# Mutating a minibinder against polyketide synthase PksJ

The target is the bacterial polyketide synthase PksJ, possibly a single domain of it.

Target sequence: MDKEQLINYMKMTLAEIIGCDADDIDENTSFFKLGITSVQALKVINKMRKKLNVEINPAAIFQYKCISDLAAYFLTLI

Starting binder sequence: SKELLKEILSVLLEYSSEILKYALEAIENDSDEAYDQLEKIMKKVKSQVKNVKSEEEKIEVDKIMLLFLIKLVEESAEETVESIMKEFQ

This is the structural model for those sequences.
């Protein structure tokens, strides 16, 4: 899975959780500015743990603050 | 701000047993019902925080609430509050 495929998967996942169109999610906008709740953020991380079959510390979202940055980090783990 | 931090942590501590219960269930079982209950509690917590004056402070509250969720699962509620207070000093 390359970075663009992972970004698209994360956009689709987040869109399903918040109930919006994945095309409306900017992968470079901070999760906190996108207006996601703390619970939605936790849910995204937990779904990514299962999808990628890796341990992910949810605190990673504080260091890798947008989908693009977090996707790059996940690629280092798989 | 320090006053906002103390306000949100005080309210979070009040609900900490319910938060922990549903957070563990949501994570362990991937339970949509548990995530929904957790969301309801966290909305109730937000509604009790009165010192939010700006968009930046709304983001700060969301960050604190997420950090509380993460740390509460790993630690006690009291250790969680102490850890967050140190991080925002």
């Amino acid at each position: 899975m390359d970075k663009e495929q992972l970004i698209n998967y994360m956009k689709m996942t987040l869109a399903e959780i918040i109930g919006c169109d994945a095309d409306d999610i900017d992968e470079n906008t901070s999760f906190f500015k996108l207006g996601i709740t703390s619970v939605q953020a936790l849910k995204v991380i937990n779904k990514m743990r299962k999808k990628l079959n890796v341990e992910i510390n949810p605190a990673a979202i504080f260091q890798y603050k947008c989908i693009s940055d977090l996707a790059a980090y996940f690629l280092t783990l798989i | 701000s320090k006053e906002l931090l103390k306000e949100i942590l005080s309210v979070l501590l009040e609900y900490s047993s319910e938060i922990l219960k549903y957070a563990l269930e949501a994570i362990e079982n991937d339970s949509d019902e548990a995530y929904d209950q957790l969301e309801k509690i966290m909305k109730k917590v937000k509604s009790q925080v009165k010192n939010v004056k700006s968009e930046e402070e709304k983001i700060e509250v969301d960050k604190i609430m997420l950090l509380f969720l993460i740390k509460l699962v790993e630690e006690s509620a009291e250790e969680t509050v102490e850890s967050i207070m140190k991080e925002f000093q």

Every structure and outcome here reflects a model's prediction of the interface, and none is a laboratory measurement.

## K63Y/L66K

Problem: Would K63Y/L66K hurt how the starting binder, the initial parent sequence, sticks to the target?

Solution: Yes, it is predicted to hurt badly, so the parent sequence stays. In the binder's third helix, K63 lies against target F32 and F62, while L66 nestles among target F32, S38, A41 and F62. Both replacements lose F32. A charged lysine probably suits this largely nonpolar patch poorly, though the pair does not isolate its effect.

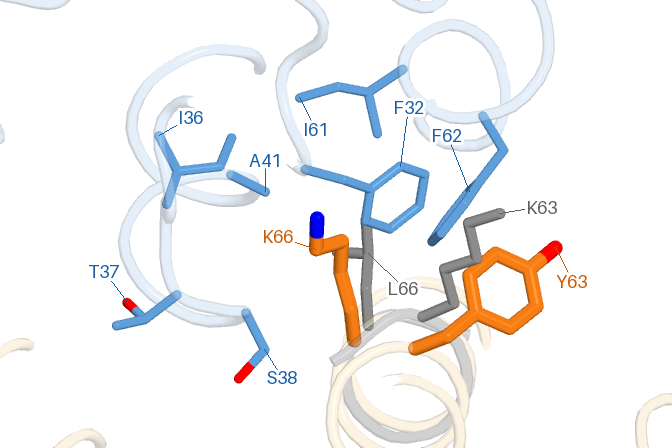
K63Y/L66K near target F32, S38, A41 and F62, with old side chains gray, new ones orange and target residues blue. Here and below, any dashes link polar atoms that lie close in one sampled model; a bond that most other predictions lack is treated as absent in the text.

## L38E/L67I

Problem: Is the L38E/L67I variant a gain or a loss for binding?

Solution: Seemingly a large predicted loss, and it is dropped. Binder L38, in the second helix, touches target V39, and L67, in the third, touches target F62. The variant has no reliable placement on the target, so its contacts cannot be read. A charge beside the nonpolar valine is a plausible cause, but the branched isoleucine may contribute.

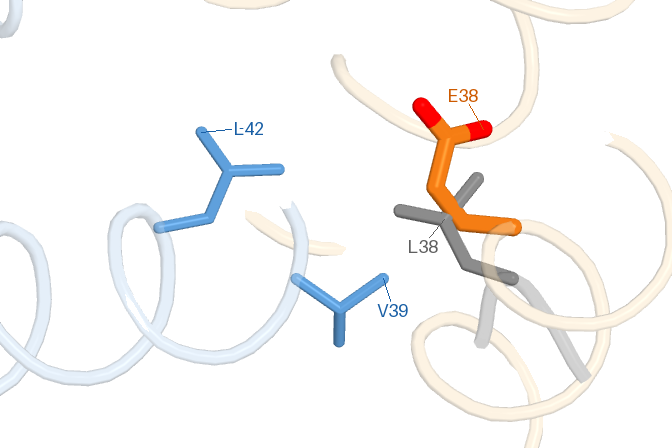
L38E with target V39 and L42.

## K63E

Problem: If K63E were made, would the result be a stronger or weaker binder?

Solution: Neither; predicted binding is comparable, and the parent sequence stays. The glutamate keeps target F32, gives up target F62 and forms a salt bridge with target K65. Elsewhere, binder D30 loses its salt bridge to target K50, and binder L66 leaves F62. The gains and losses may cancel, and position 63 appears to tolerate either charge.

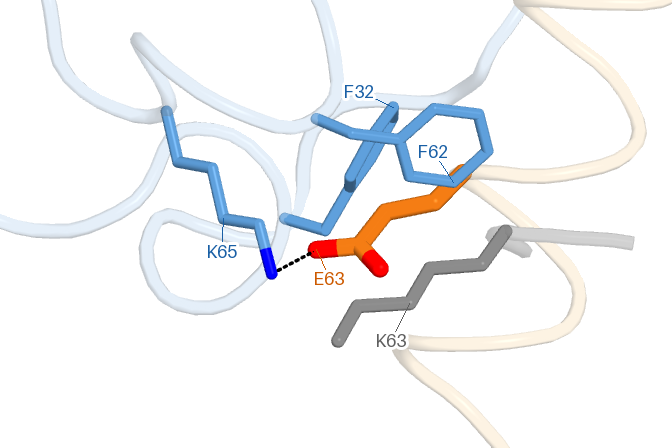
K63E with target F32, F62 and K65.

## I27Y/E39F

Problem: Is the I27Y/E39F variant worth pursuing for binding?

Solution: No, it is expected to bind far worse. In the binder's first helix, I27 touches target L42; tyrosine instead lies against target N46 and R49, hydrogen bonding to the arginine. In the second helix, binder E39 hydrogen bonds to target T37 and rests against T37 and V39, whereas phenylalanine only grazes them. The lost hydrogen bond may matter, although either bulky ring could be responsible.

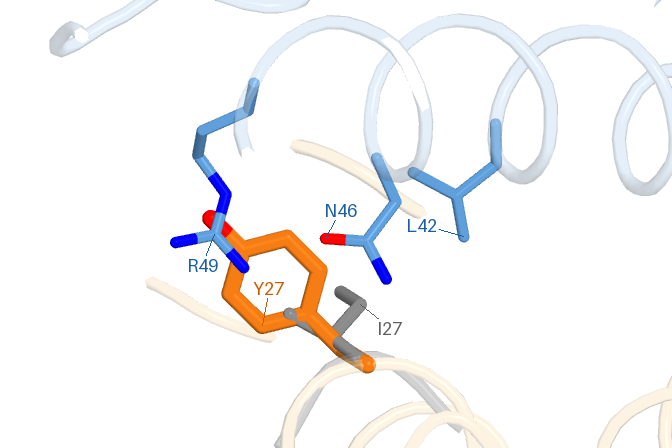
I27Y with target L42, N46 and R49.

## L66V/L69I

Problem: Would L66V/L69I weaken the binder's hold on the target?

Solution: Yes, it is predicted to, and the parent sequence stands. The shorter valine at binder position 66 keeps target F32 and S38 but no longer reaches A41 or F62. One helical turn along, isoleucine at 69 trades target S38 and V39 for L42. Both side chains remain nonpolar, which suggests that shape and reach matter here too.

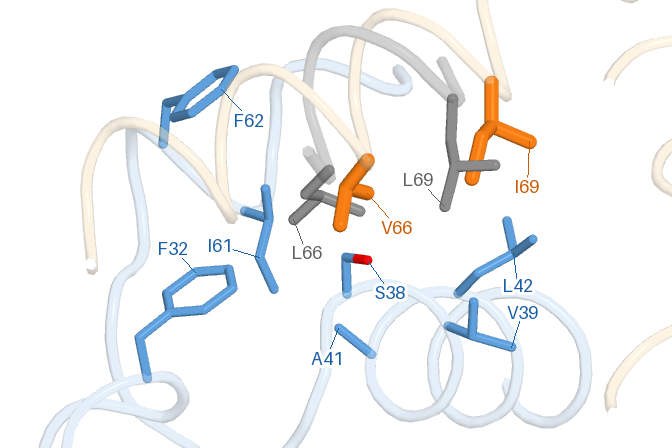
L66V/L69I with target F32, S38, V39, A41, L42 and F62.

## Y35E

Problem: Does Y35E come out as a gain or a loss for binding?

Solution: A large loss, by prediction, so Y35 stays. This tyrosine in the binder's second helix lays its ring against target V39 and K43 and hydrogen bonds to target N46. With glutamate, the model cannot settle on a bound arrangement. A negative charge might seem a good match for K43, but it probably cannot replace the ring's broad surface and reach.

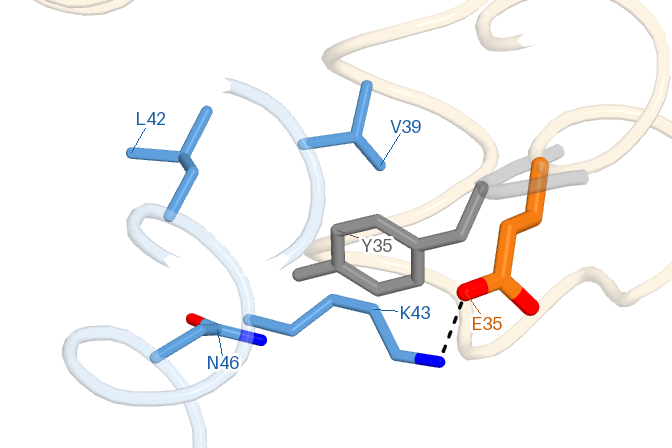
Y35E with target V39, L42, K43 and N46.

## E39D/I70T

Problem: With E39D/I70T, would the binder be stronger or weaker?

Solution: Weaker, the prediction says, and neither mutation is kept. Aspartate preserves the charge at binder position 39 but is a carbon shorter, retaining target V39 while losing the hydrogen bond to T37. In the third helix, threonine at 70 still touches target P58, though with a smaller, more polar side chain. Binder L69 also loses target V39. Either mutation could account for the decline.

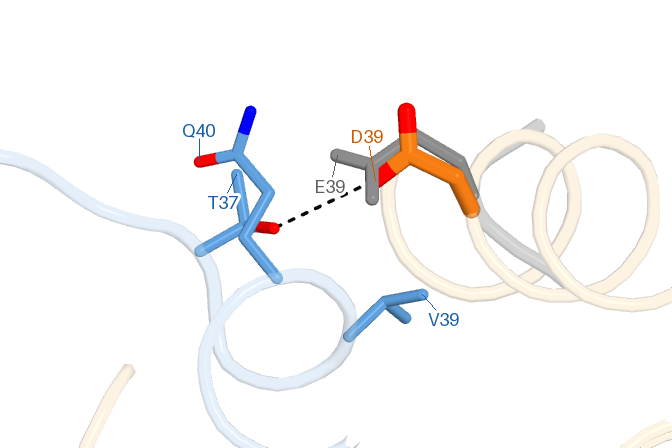
E39D with target T37, V39 and Q40.

## E39P

Problem: Does E39P merit pursuing for binding?

Solution: No, modelled binding is worse. Proline keeps the contact with target V39 but cannot hydrogen bond to target T37, and it may distort the binder's second helix. Binder D32 also loses its salt bridge to target K43. Every replacement at 39 has lost the T37 bond and appeared in a poorer variant, which points to a real role for the glutamate.

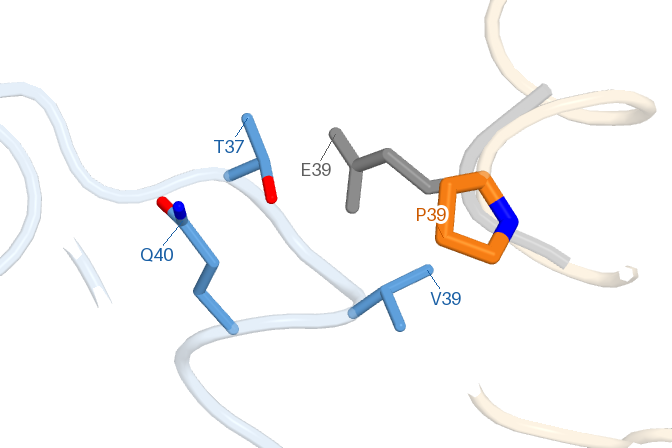
E39P with target T37, V39 and Q40.

## Y35T/M65L

Problem: Would Y35T/M65L harm binding to the target?

Solution: Yes, severely in the prediction, and the variant is set aside. Threonine at binder position 35 still meets target K43 but loses V39 and the hydrogen bond to N46. In the third helix, position 65 only brushes target S38, whether as methionine or leucine. Given Y35E, the missing tyrosine is the likelier cause, although this variant does not separate the two.

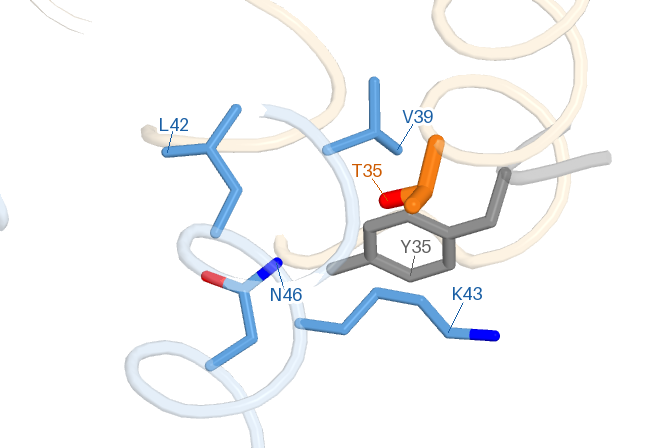
Y35T with target V39, L42, K43 and N46.

## D32T

Problem: Should D32T count as a gain or a loss for binding?

Solution: Seemingly a loss in computed binding, so the aspartate remains. Binder D32, early in the second helix, forms a salt bridge with target K43. The uncharged threonine makes no lasting contact with the target. Since nothing else shifts, the charge pair itself probably contributes.

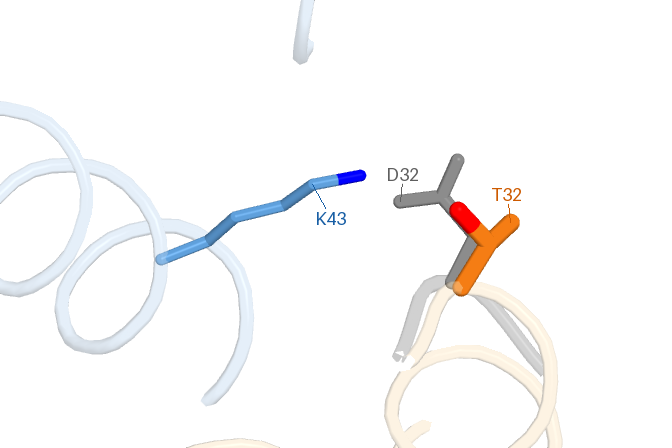
D32T with target K43.

## I27N

Problem: If I27N were made, would the binder come out stronger or weaker?

Solution: Stronger, by prediction, and this variant becomes the parent sequence. Binder I27 touches target L42 and hydrogen bonds to target N46 through its backbone. Asparagine gives up L42 and bonds to N46 through its side chain, while binder M42 loses target V39. A compact amide, able to donate and accept hydrogen bonds, seems to suit this polar edge better than the nonpolar isoleucine.

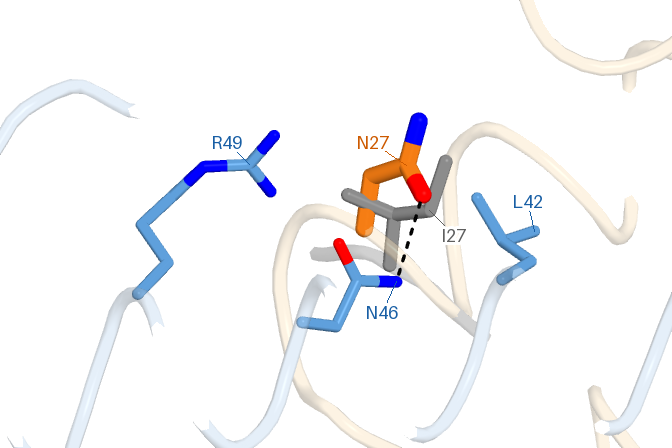
I27N with target L42, N46 and R49.

## A26N

Problem: Is the A26N variant worth taking further for binding?

Solution: No, it is predicted to bind worse than the I27N parent sequence. Binder A26, in the first helix, just skims target N46, and asparagine finds no stable partner. Neighboring N27 loses its hydrogen bond to N46, and binder Y35 and L69 both lose target V39. The larger side chain may unsettle the surrounding fit.

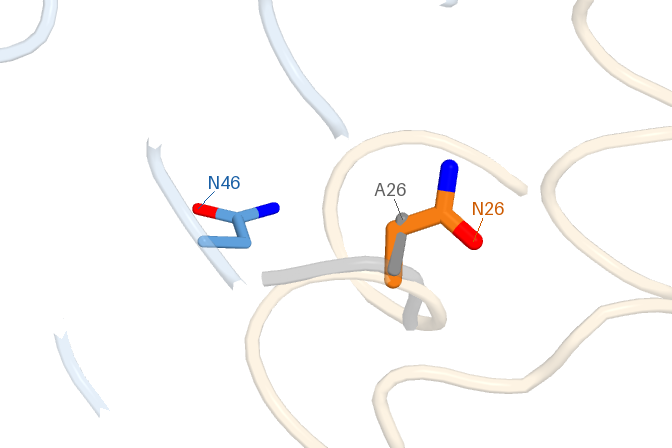
A26N with target N46.

## I70L

Problem: Would I70L hurt the binder's grip on the target?

Solution: No, the prediction shows no real effect, and I70 stays. Binder I70 touches only target P58, whereas leucine also reaches the nonpolar L42, I45, I56 and I61. However, binder L66 loses target S38 and F62, and N27 switches its hydrogen bond from target N46 to R49. Extra contact at one position may simply be offset by rearrangement elsewhere.

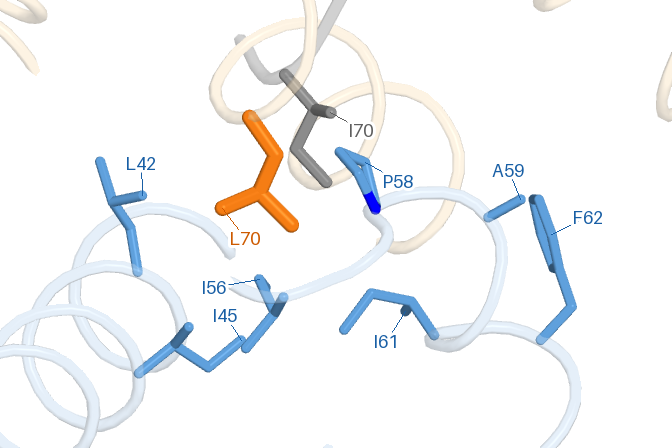
I70L with target L42, I45, I56, P58 and I61.

## I59T/L66D

Problem: Is I59T/L66D a gain or a loss for binding?

Solution: Seemingly a heavy predicted loss, leaving the parent sequence in place. Binder I59 and L66, both in the third helix, normally touch target F32. With both made polar, no dependable complex emerges. Burying aspartate's charge beside target F32, A41 and F62 would probably be costly, but the threonine's share is unknown.

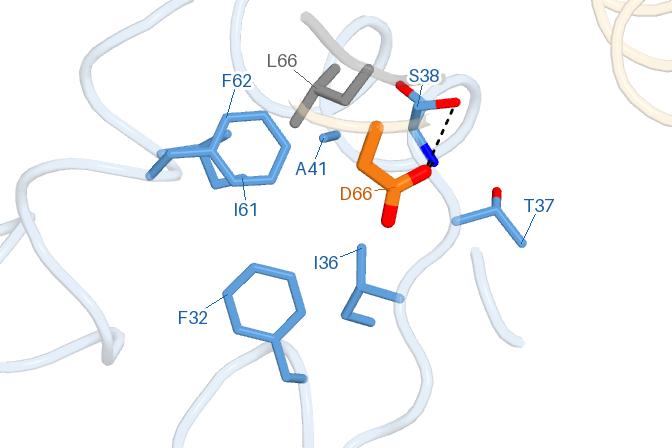
L66D with target F32, S38, A41 and F62.

## L67M

Problem: Would L67M make for a stronger or weaker binder?

Solution: Stronger in the model, so M67 joins N27 in the parent sequence. Leucine and methionine at this third-helix position both lie against target F62, and no other contact changes. The contacts therefore do not explain the gain. Methionine's flexible, sulfur-containing chain may simply fit the aromatic ring more closely.

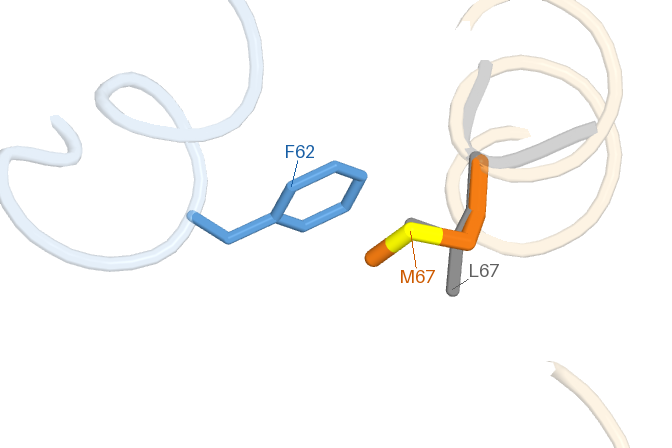
L67M with target F62.

## E14P/M65Q

Problem: Is E14P/M65Q worth pursuing for binding?

Solution: Yes, it is expected to bind better, and both mutations enter the parent sequence. Binder position 14, in the first helix, has no persistent target contact as glutamate or proline. Position 65 only grazes target S38 as methionine or glutamine. The contacts offer no explanation, and neither mutation can be credited alone. Proline usually disrupts helices, so a change in the binder's own shape is possible.

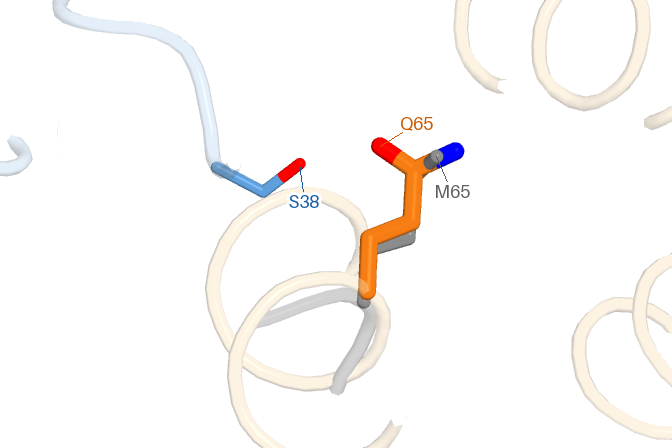
M65Q with target S38.

## L66R

Problem: Would L66R impair how this binder sticks to the target?

Solution: Yes, it is predicted to hurt greatly, and it is discarded. In the current parent sequence, binder L66 touches target F32, S38, A41, L42 and F62. Arginine loses F32 and L42, and binder D62 also lets go of F32. Together with the lysine and aspartate variants, this suggests that the patch accommodates charge poorly.

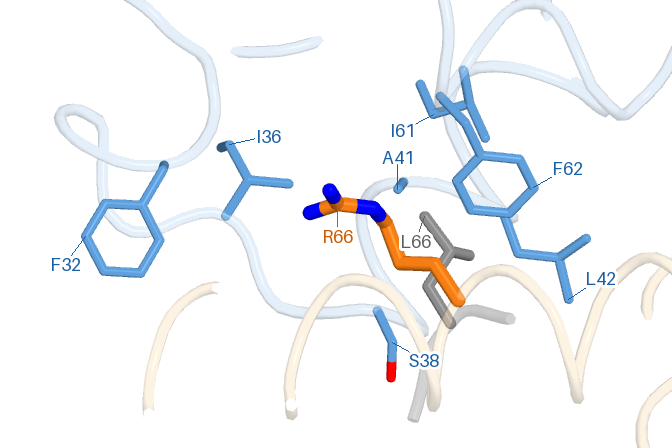
L66R with target F32, S38, A41, L42 and F62.

## L66V

Problem: On its own, is L66V a gain or a loss for binding?

Solution: A large predicted loss, so L66 remains. Valine keeps target S38, A41 and F62 but loses F32 and L42. Binder Y35 and L69 pick up target L42, apparently without compensating. The earlier L66V/L69I variant, made from a different parent sequence, keeps F32 and falls less far. Both results suggest that being nonpolar is insufficient and that leucine's reach is needed to span the patch.

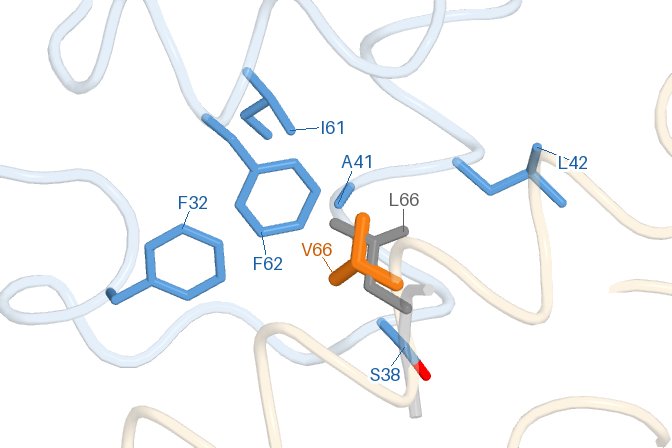
L66V with target F32, S38, A41, L42 and F62.

## The best design

The best design carries E14P/I27N/M65Q/L67M. It is predicted to bind far better than the starting binder, with a confidently modelled interface.

Final binder sequence: SKELLKEILSVLLPYSSEILKYALEANENDSDEAYDQLEKIMKKVKSQVKNVKSEEEKIEVDKIQLMFLIKLVEESAEETVESIMKEFQ

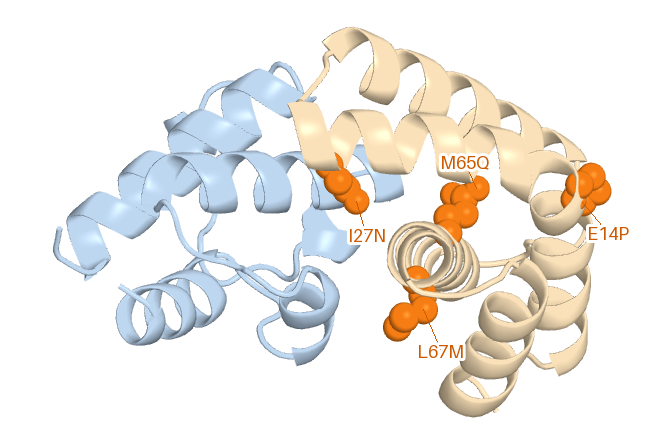
The whole final complex, with the target pale blue, the binder pale orange and the side chains that differ from the start as orange spheres.

## What this target wants from a binder

The predictions favor nonpolar side chains along the binder's third helix, centered on leucine at 66 against target F32, S38, A41, L42 and F62. Methionine is preferred to leucine at 67, beside target F62. Binder I59, L69 and I70 complete this face, with leucine tolerated at 70 and either lysine or glutamate at 63.

In the second helix, they favor tyrosine at 35 for target V39, K43 and N46, glutamate at 39 for target T37, and aspartate at 32 for target K43. Leucine at 38 covers target V39, though it is never mutated alone. In the first helix, asparagine at 27 suits target N46, with a small alanine beside it at 26. E14P/M65Q is favored as a pair, for reasons the contacts leave open.

The predictions argue against a charged or shorter side chain at 66, removing the ring at 35, and giving up the hydrogen bond at 39 or the salt bridge at 32. They also suggest that added contacts help little when the established ones slip.